# Substitutions in a minibinder against a PadR family regulator

The target was a bacterial transcriptional regulator of the PadR family, and the sequence used may represent a single domain. The site was a mostly helical surface, with leucines and alanines lying beside acidic side chains.

Target sequence: MASNNDQDLRRLEYHVLLALAAGALYGYAVKDAVLEDSGGALNPRAGSLYRVFARLLSRGFVEQVEHEPSEPHPGLERKYYGLTRSGRTALESETARLRPMLLL

Starting minibinder, 73 residues: MSVFLMKLAKELAKFKTVKDRIKFLKKVVKFLEKMLKNSGNLSKSEIRATKRQKTVAEILLEHVIKLYRAENS

Predicted structure:
């Protein structure tokens, strides 16, 4: 049985790029931004979010950045992700695809 | 599509001219800039959300300006 989640992953991809537009974030903060920006429509599980990050990293749209954590996290390192120039271009292109709504 | 982008699209549809849409988007960007300038009472997450909204509005504004110039050149 093939997964039918490809459309959901593309929507999640856009919202992850948007979440990172204001600066580098760690995964939980990205999850919160996605939930907020989608009006509750997207509430990704950690596994789904991890797979999207891996895909965006491999495509060069996102990069892992060295960021000092604001608090130590016992037993687990926080990974911060930032938007690359290519990732910002992809975000801009996707946002502009709503052009029919901007012209009569 | 983000909730904010949907709201902007609905508002933009109310204007009959591209010129008025540009004017509206400039006011949105300016308002969000003012909020960020006066952000002393905003949490970090609220500041980030406001910056995301400003990013969306700026992208749309640049796009609409380009269309206006191409149509009127």
């Amino acid at each position: 049985m093939a997964s039918n989640n490809d459309q959901d992953l593309r929507r999640l991809e856009y919202h992850v790029l948007l979440a990172l537009a204001a600066g580098a974030l760690y995964g939980y903060a990205v999850k919160d931004a996605v939930l907020e920006d989608s009006g509750g429509a997207l509430n990704p599980r950690a596994g789904s979010l991890y797979r999207v990050f891996a895909r965006l990293l491999s495509r060069g749209f996102v990069e892992q950045v060295e960021h000092e954590p604001s608090e130590p996290h016992p037993g687990l390192e926080r990974k911060y992700y930032g938007l690359t120039r290519s990732g910002r271009t992809a975000l801009e292109s996707e946002t502009a695809r709503l052009r029919p709504m901007l012209l009569l | 599509m983000s909730v904010f982008l949907m709201k902007l699209a609905k508002e933009l549809a109310k204007f009959k001219t591209v010129k008025d849409r540009i004017k509206f988007l400039k006011k949105v960007v300016k308002f969000l800039e003012k909020m960020l300038k006066n952000s002393g009472n905003l949490s970090k997450s609220e500041i980030r959300a406001t910056k995301r909204q400003k990013t969306v509005a700026e992208i749309l504004l640049e796009h609409v300006i380009k269309l206006y110039r191409a149509e009127n050149s």

All structures and effects on binding were computed, not measured. Each variant was compared with the parent sequence, meaning the best design up to that point.

## Helix 3 and the N-terminus

V56M replaced a valine in binder helix 3 that rested against target Leu18. The variant underperformed in silico and was set aside. Met56 still met Leu18, and binder Leu60 gained contact with target Leu102. The longer, more flexible methionine may have fitted this spot less well than a compact valine.

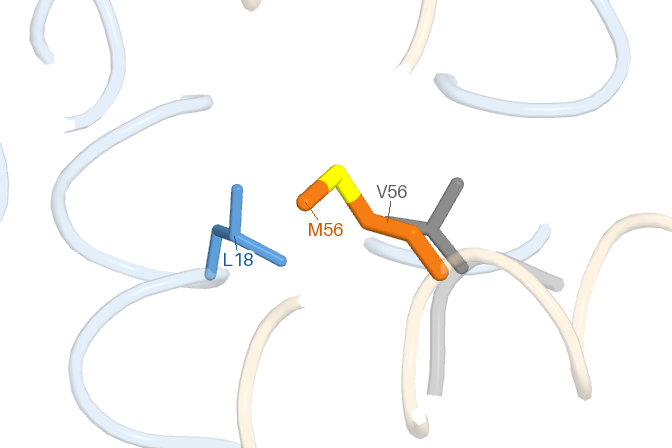
V56M beside target Leu18, with the old side chain in gray, the new one in orange and the target residue in blue. Here and below, any dashes link polar atoms that lie close in one sampled model; the text goes by what most predictions agree on, which may be fewer bonds.

V3A, A49Y and K51D were made together. Binder Val3 had formed a backbone-to-backbone hydrogen bond with target Asp37 and leaned on Ser38, while in helix 3, Ala49 grazed target Glu36 and Lys51 lay against target Ala22. Predicted affinity fell. Ala3 kept the hydrogen bond but lost Ser38, Tyr49 met Glu36 and Asp37, and Asp51 stayed on Ala22. Binder Ser2 and Thr55 lost their contacts with target Asp37 and Ala21, respectively. Reduced packing or added negative charge near an acidic surface could have contributed, but the effects were not separated.

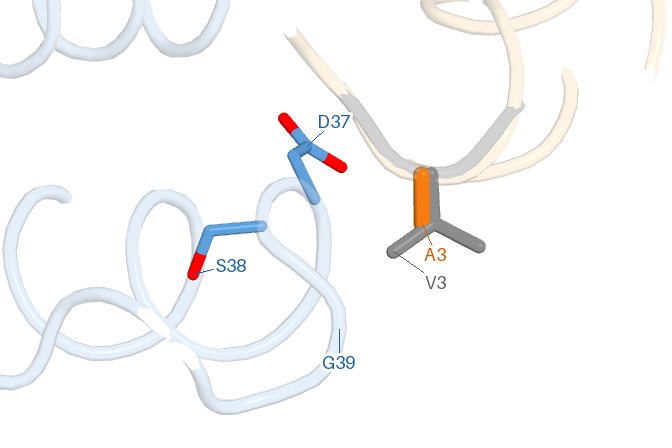
V3A with target Asp37, Ser38 and Gly39.

M1Q changed the binder's first residue, a loop methionine in marginal contact with target His15, Leu98 and Met101. Predicted binding was about the same, so the parent sequence stayed. Gln1 only brushed target Arg11, His15 and Asp37, suggesting that neither side chain contributed much in this background.

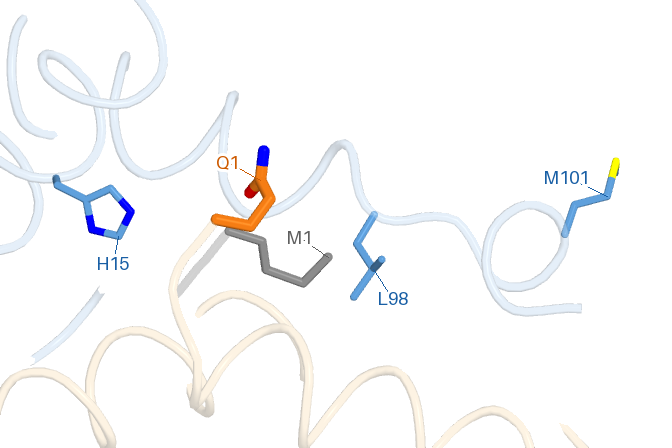
M1Q with target His15, Leu98 and Met101.

T55V altered the helix 3 threonine that sat against target Ala21. The substitution was predicted to strengthen binding and was carried forward. Val55 kept that contact, and binder Leu60 came against target Leu102. Valine has nearly the shape of threonine, with a methyl in place of the hydroxyl, so it probably made a better partner for the nonpolar alanine.

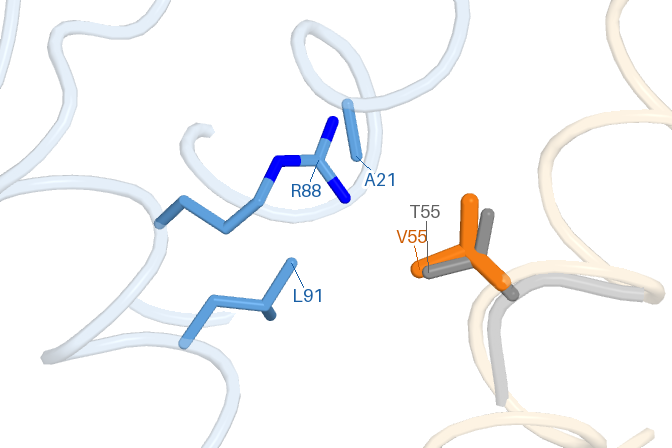
T55V with target Ala21, Arg88 and Leu91.

R52H replaced a helix 3 arginine that lay across target Leu18, Ala19, Ala33 and Asp37 and formed salt bridges with Glu36 and Asp37. Predicted affinity fell sharply, and the variant could not be placed reliably on the target. Histidine is shorter and mostly uncharged at neutral pH, so it probably could neither span the nonpolar patch nor pair as well with the acids.

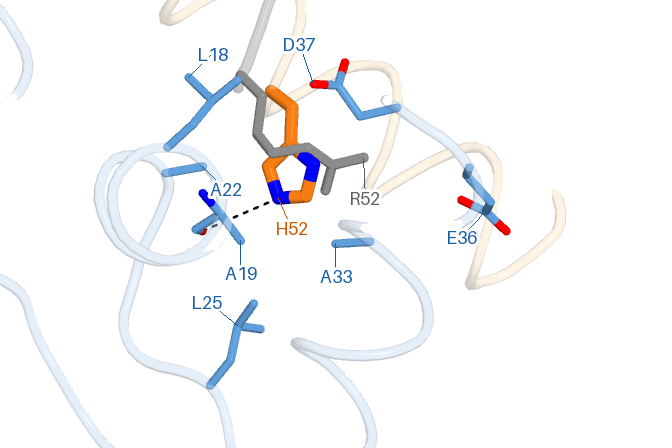
R52H among target Leu18, Ala19, Ala33, Glu36 and Asp37.

## Contacts near the target's C-terminus

L12F, A49V and L60F enlarged three binder side chains. Leu12, in helix 1, had grazed target Leu102, Ala49 had grazed target Glu36, and Leu60, in helix 3, had packed against Leu102. The combination was predicted to bind much more weakly. Phe12 reached target Leu103, Val49 remained at the edge of Glu36, and Phe60 stayed on Leu102. These contacts did not explain the loss, although the added bulk may have disturbed packing between the binder's helices.

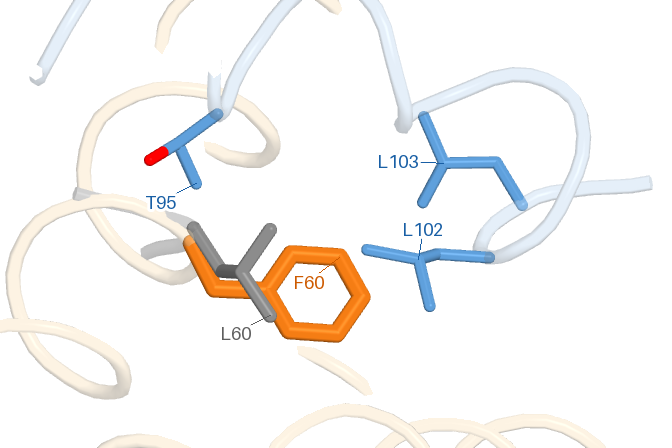
L60F with target Thr95, Leu102 and Leu103.

Another variant combined V3H, L12F and R21Y. In the parent sequence, Val3 made its backbone hydrogen bond to target Asp37, Leu12 lightly touched target Leu102, and Arg21 in helix 2 rested on target Leu104. It underperformed by a wide margin in silico. His3 kept the hydrogen bond and met target Gly39, while Phe12 and Tyr21 both contacted target Leu103. Binder Leu60 moved from target Leu102 to Arg99, to which binder His63 now hydrogen-bonded, and binder Ser2 and Leu5 lost target Asp37 and Leu98, respectively. L12F was shared with the preceding variant, which made it a suspect, but it was never tested alone.

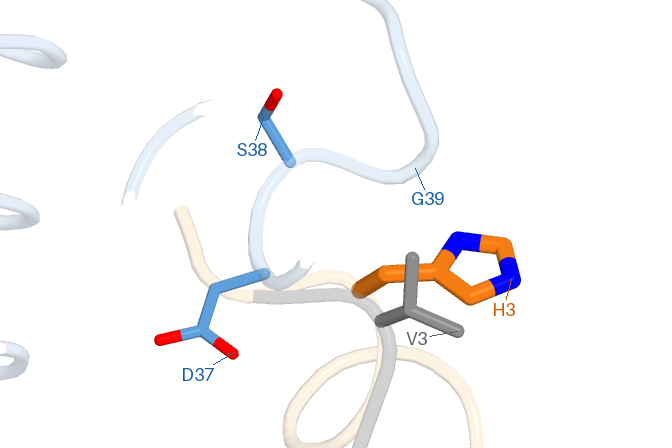
V3H with target Asp37, Ser38 and Gly39.

## The rim of the site and helix 2

K51W put a large aromatic ring in place of the helix 3 lysine lying on target Ala22. The change was predicted to weaken binding. Trp51 still contacted Ala22 and found no new partner. A small alanine offers little surface to a ring, and losing a positive charge may have been costly near this acidic site, as was also possible in the variant containing K51D.

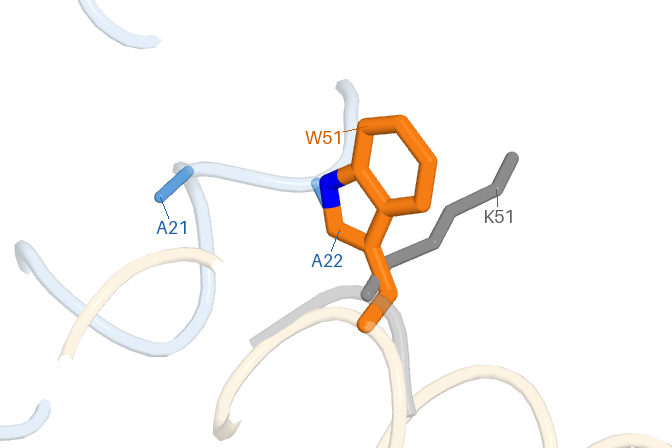
K51W beside target Ala21 and Ala22.

M1Q, V18N and R48G were introduced together. Binder Met1 now lay against target Leu98 and Met101, Val18 in helix 2 had no lasting target contact, and Arg48 in helix 3 rested on target Leu25. This variant outperformed the parent sequence in silico and replaced it. Gln1 made a hydrogen bond involving backbone with target His15, while Asn18 and Gly48 held no stable contacts. Binder Ser45 gained a hydrogen bond to target Glu36, and binder Leu60 lost target Leu102. Removing the long arginine may have let the start of helix 3 settle closer, but no single substitution could be credited, and M1Q alone had been neutral earlier.

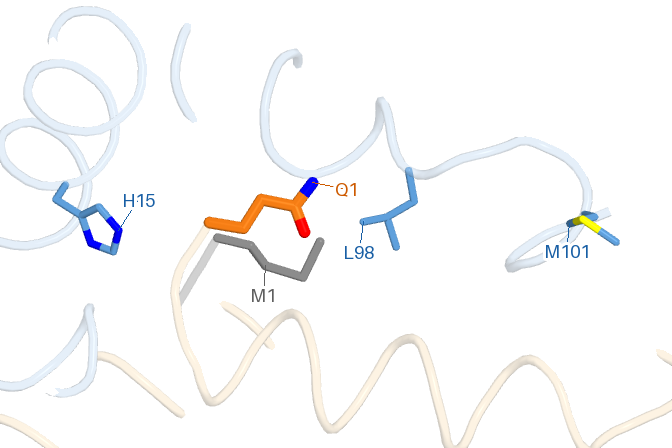
M1Q with target His15, Leu98 and Met101.

K37E reversed the charge of a binder helix 2 residue that made no persistent contact with the target. Predicted affinity was essentially unchanged, and the substitution was not kept. Glu37 also stayed clear of the target, probably too far away for its charge to matter.

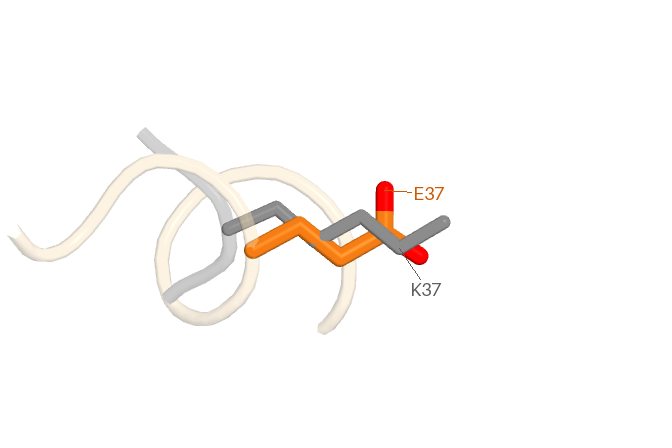
K37E on the binder, with no target residue close enough to be drawn.

## Along the target helix bearing Thr95

L60F was tested alone, at a point when binder Leu60 only skimmed target Thr95. The variant was predicted to bind more weakly. Phe60 packed against Thr95, binder Leu5 exchanged Thr95 for target Tyr14, and binder Gln1 gained target Leu98. The ring may have won its contact by crowding a neighbour out of place.

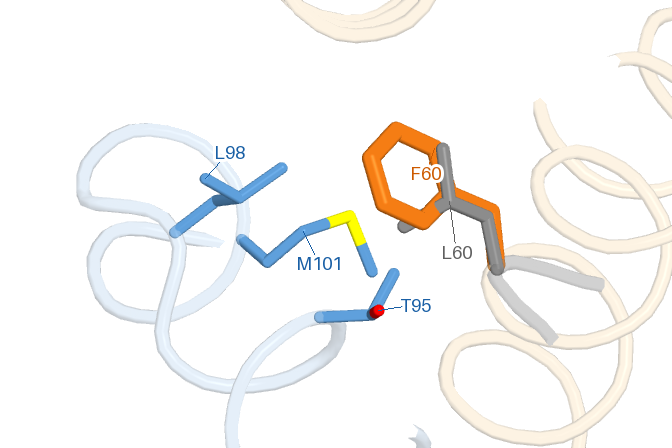
L60F with target Thr95, Leu98 and Met101.

L5G removed a binder helix 1 side chain that sat against target Thr95 and Leu98. Predicted affinity rose, and Gly5 joined the parent sequence. It retained only a faint contact with Leu98, so the contacts did not explain the gain, and glycine usually destabilizes a helix. Possibly the leucine had been crowding this part of the interface.

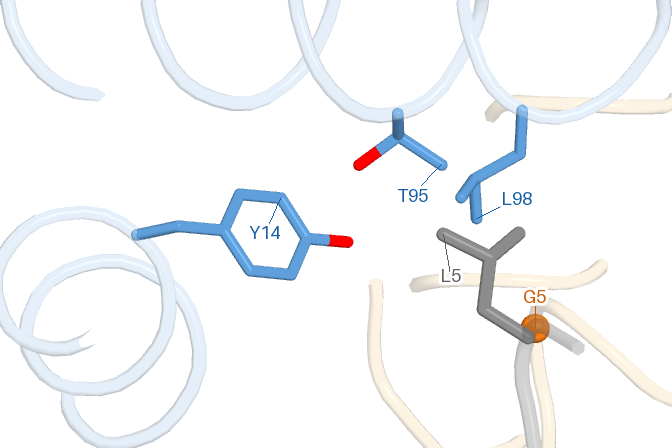
L5G with target Tyr14, Thr95 and Leu98.

R21K exchanged one basic residue for another in binder helix 2, where Arg21 no longer held a steady target contact. It made no appreciable difference in silico, and arginine was retained. Lys21 was likewise unengaged. A close approach between the negative charges of binder Glu62 and target Glu92 disappeared, without evident benefit.

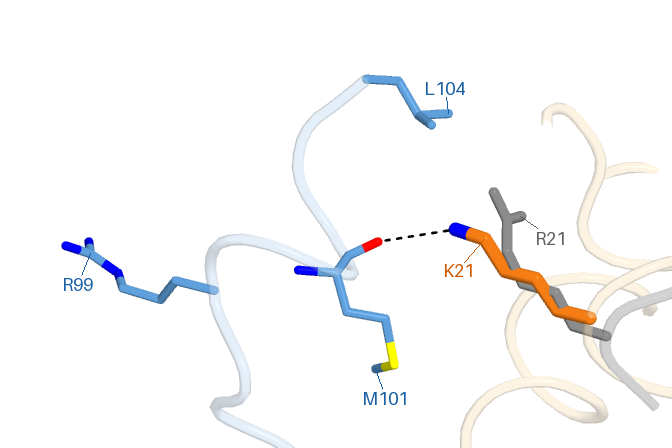
R21K with target Arg99, Met101 and Leu104.

I59N placed a polar amide in helix 3, where binder Ile59 had nestled against target Leu91, Glu92 and Thr95. The substitution was predicted to weaken binding greatly. Asn59 kept Glu92 and Thr95 but lost Leu91. The likely costs were the missing hydrophobic packing and the partial burial of a group that prefers water.

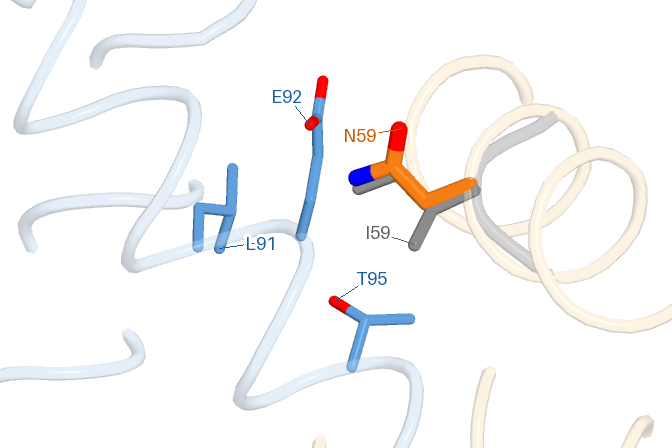
I59N against target Leu91, Glu92 and Thr95.

## The binder's N-terminal segment and the surface around target Leu18

S2F replaced the small loop serine that lay against target Asp37. Predicted affinity dropped. Phe2 contacted target Tyr14, His15, Leu18 and Leu98 instead of Asp37, and binder Val3 lost target Ser38. The ring touched more of the target, but probably drew the binder's N-terminus out of a favorable arrangement beside Asp37.

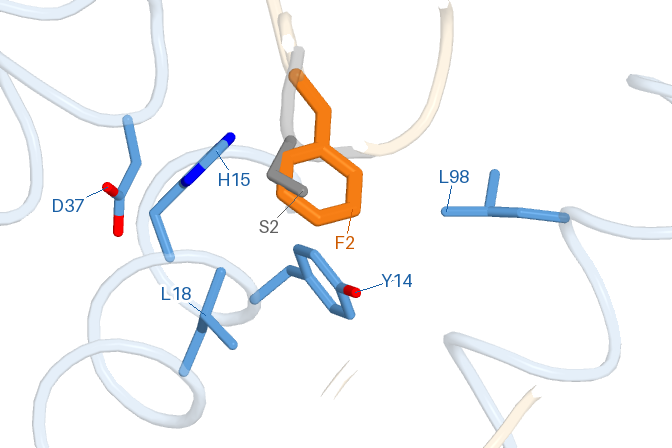
S2F among target Tyr14, His15, Leu18, Asp37 and Leu98.

K10R changed a binder helix 1 lysine with no regular partner on the target. The variant performed on a par with the parent sequence in silico and was not adopted. Arg10 found no partner either, consistent with a charge-preserving change away from the interface.

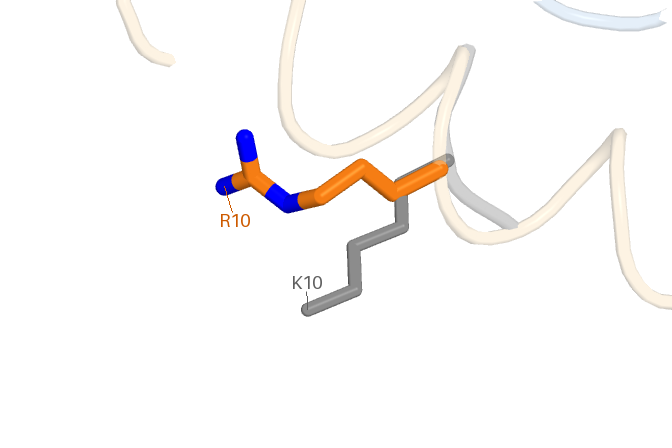
K10R on the binder, with no target residue near enough to be drawn.

S2H put an imidazole ring at the binder position where serine met target Asp37. This substitution was expected to hurt binding. His2 kept Asp37 and added target Leu18, and binder Glu62 was no longer close to target Glu92. Loss of the Asp37 contact therefore could not explain both results at position 2. A preference for a small side chain fitted them better.

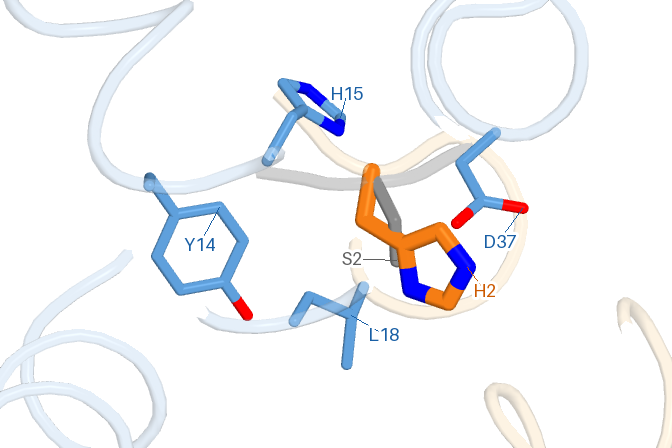
S2H with target Tyr14, His15, Leu18 and Asp37.

Q1M, G5L and M6E restored two starting residues and added an acid to binder helix 1. Gln1 had rested on target Leu98, which Gly5 and Met6 only brushed. The variant underperformed in silico. The binder shifted on the target, with Met1 meeting target Leu102, Leu5 meeting target Thr95 and Glu6 making no stable contact, while binder His63 gained a hydrogen bond to target Arg99. The result agreed with the earlier preference for glycine at position 5, although the other substitutions may have contributed.

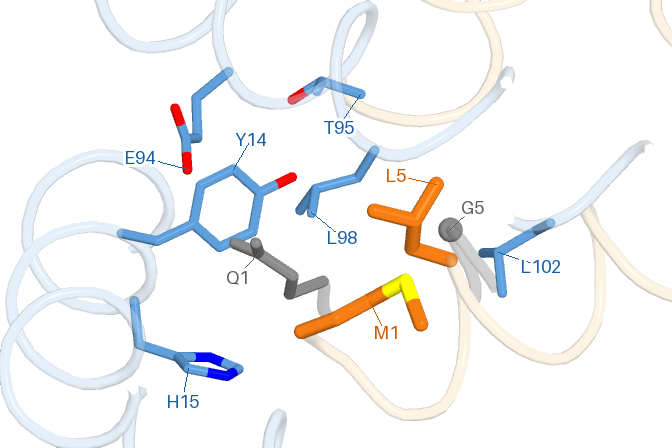
Q1M and G5L with target Tyr14, His15, Glu94, Thr95, Leu98 and Leu102.

V56P put proline in the middle of binder helix 3, in place of the valine on target Leu18. Predicted affinity fell steeply, and no trustworthy bound arrangement emerged. Proline lacks the backbone NH needed for helical hydrogen bonding, so it probably distorted the helix that also carried Arg52, Val55 and Ile59.

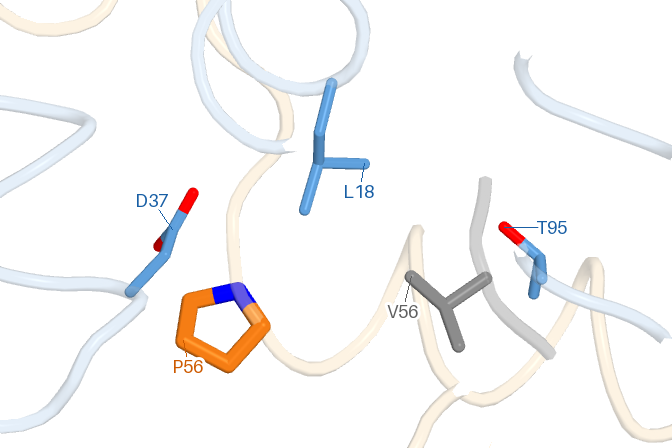
V56P laid onto the pose of the parent sequence, with target Leu18, Asp37 and Thr95.

## The interface as a whole

The best design carried M1Q, L5G, V18N, R48G and T55V. It was predicted to bind far more tightly than the starting minibinder, and its interface was modelled with confidence.

Final sequence: QSVFGMKLAKELAKFKTNKDRIKFLKKVVKFLEKMLKNSGNLSKSEIGATKRQKVVAEILLEHVIKLYRAENS

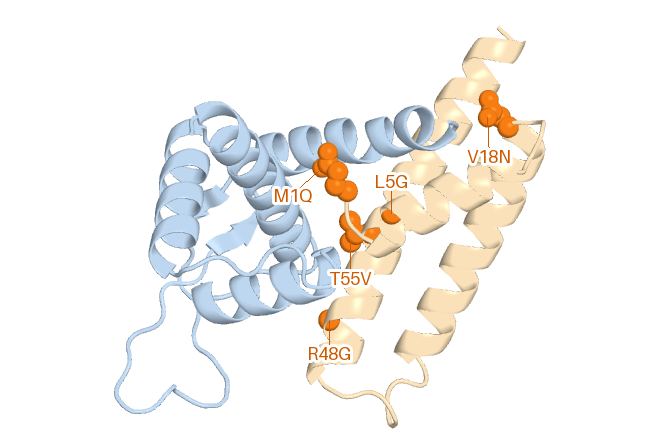
The final complex, with the target in pale blue, the binder in pale orange and the side chains that differ from the start as orange spheres.

The predictions favored an intact helix 3 as the core of the interface. Position 52 called for a long, positively charged arginine, able to cross target Leu18, Ala19 and Ala33 and pair with Glu36 and Asp37. Branched nonpolar residues suited the following turns, with Val55 on target Ala21, Val56 on target Leu18, and Ile59 on target Leu91, Glu92 and Thr95. Lysine was preferred to tryptophan at binder position 51, and leucine to phenylalanine at position 60. Binder Ser45, hydrogen-bonded to target Glu36, and His63, against target Ala96, flanked this core but were not varied.

At the binder's N-terminus, the predictions favored small residues, serine at position 2 and glycine at position 5, on either side of the backbone hydrogen bond from Val3 to target Asp37. They were indifferent to the single substitutions tried away from the interface, at binder positions 10, 21 and 37. They weighed most heavily against losing Arg52, making position 59 polar, putting proline in helix 3 and adding several bulky residues at once. They also disfavored larger side chains at positions 2, 51, 56 and 60, even when these touched more of the target.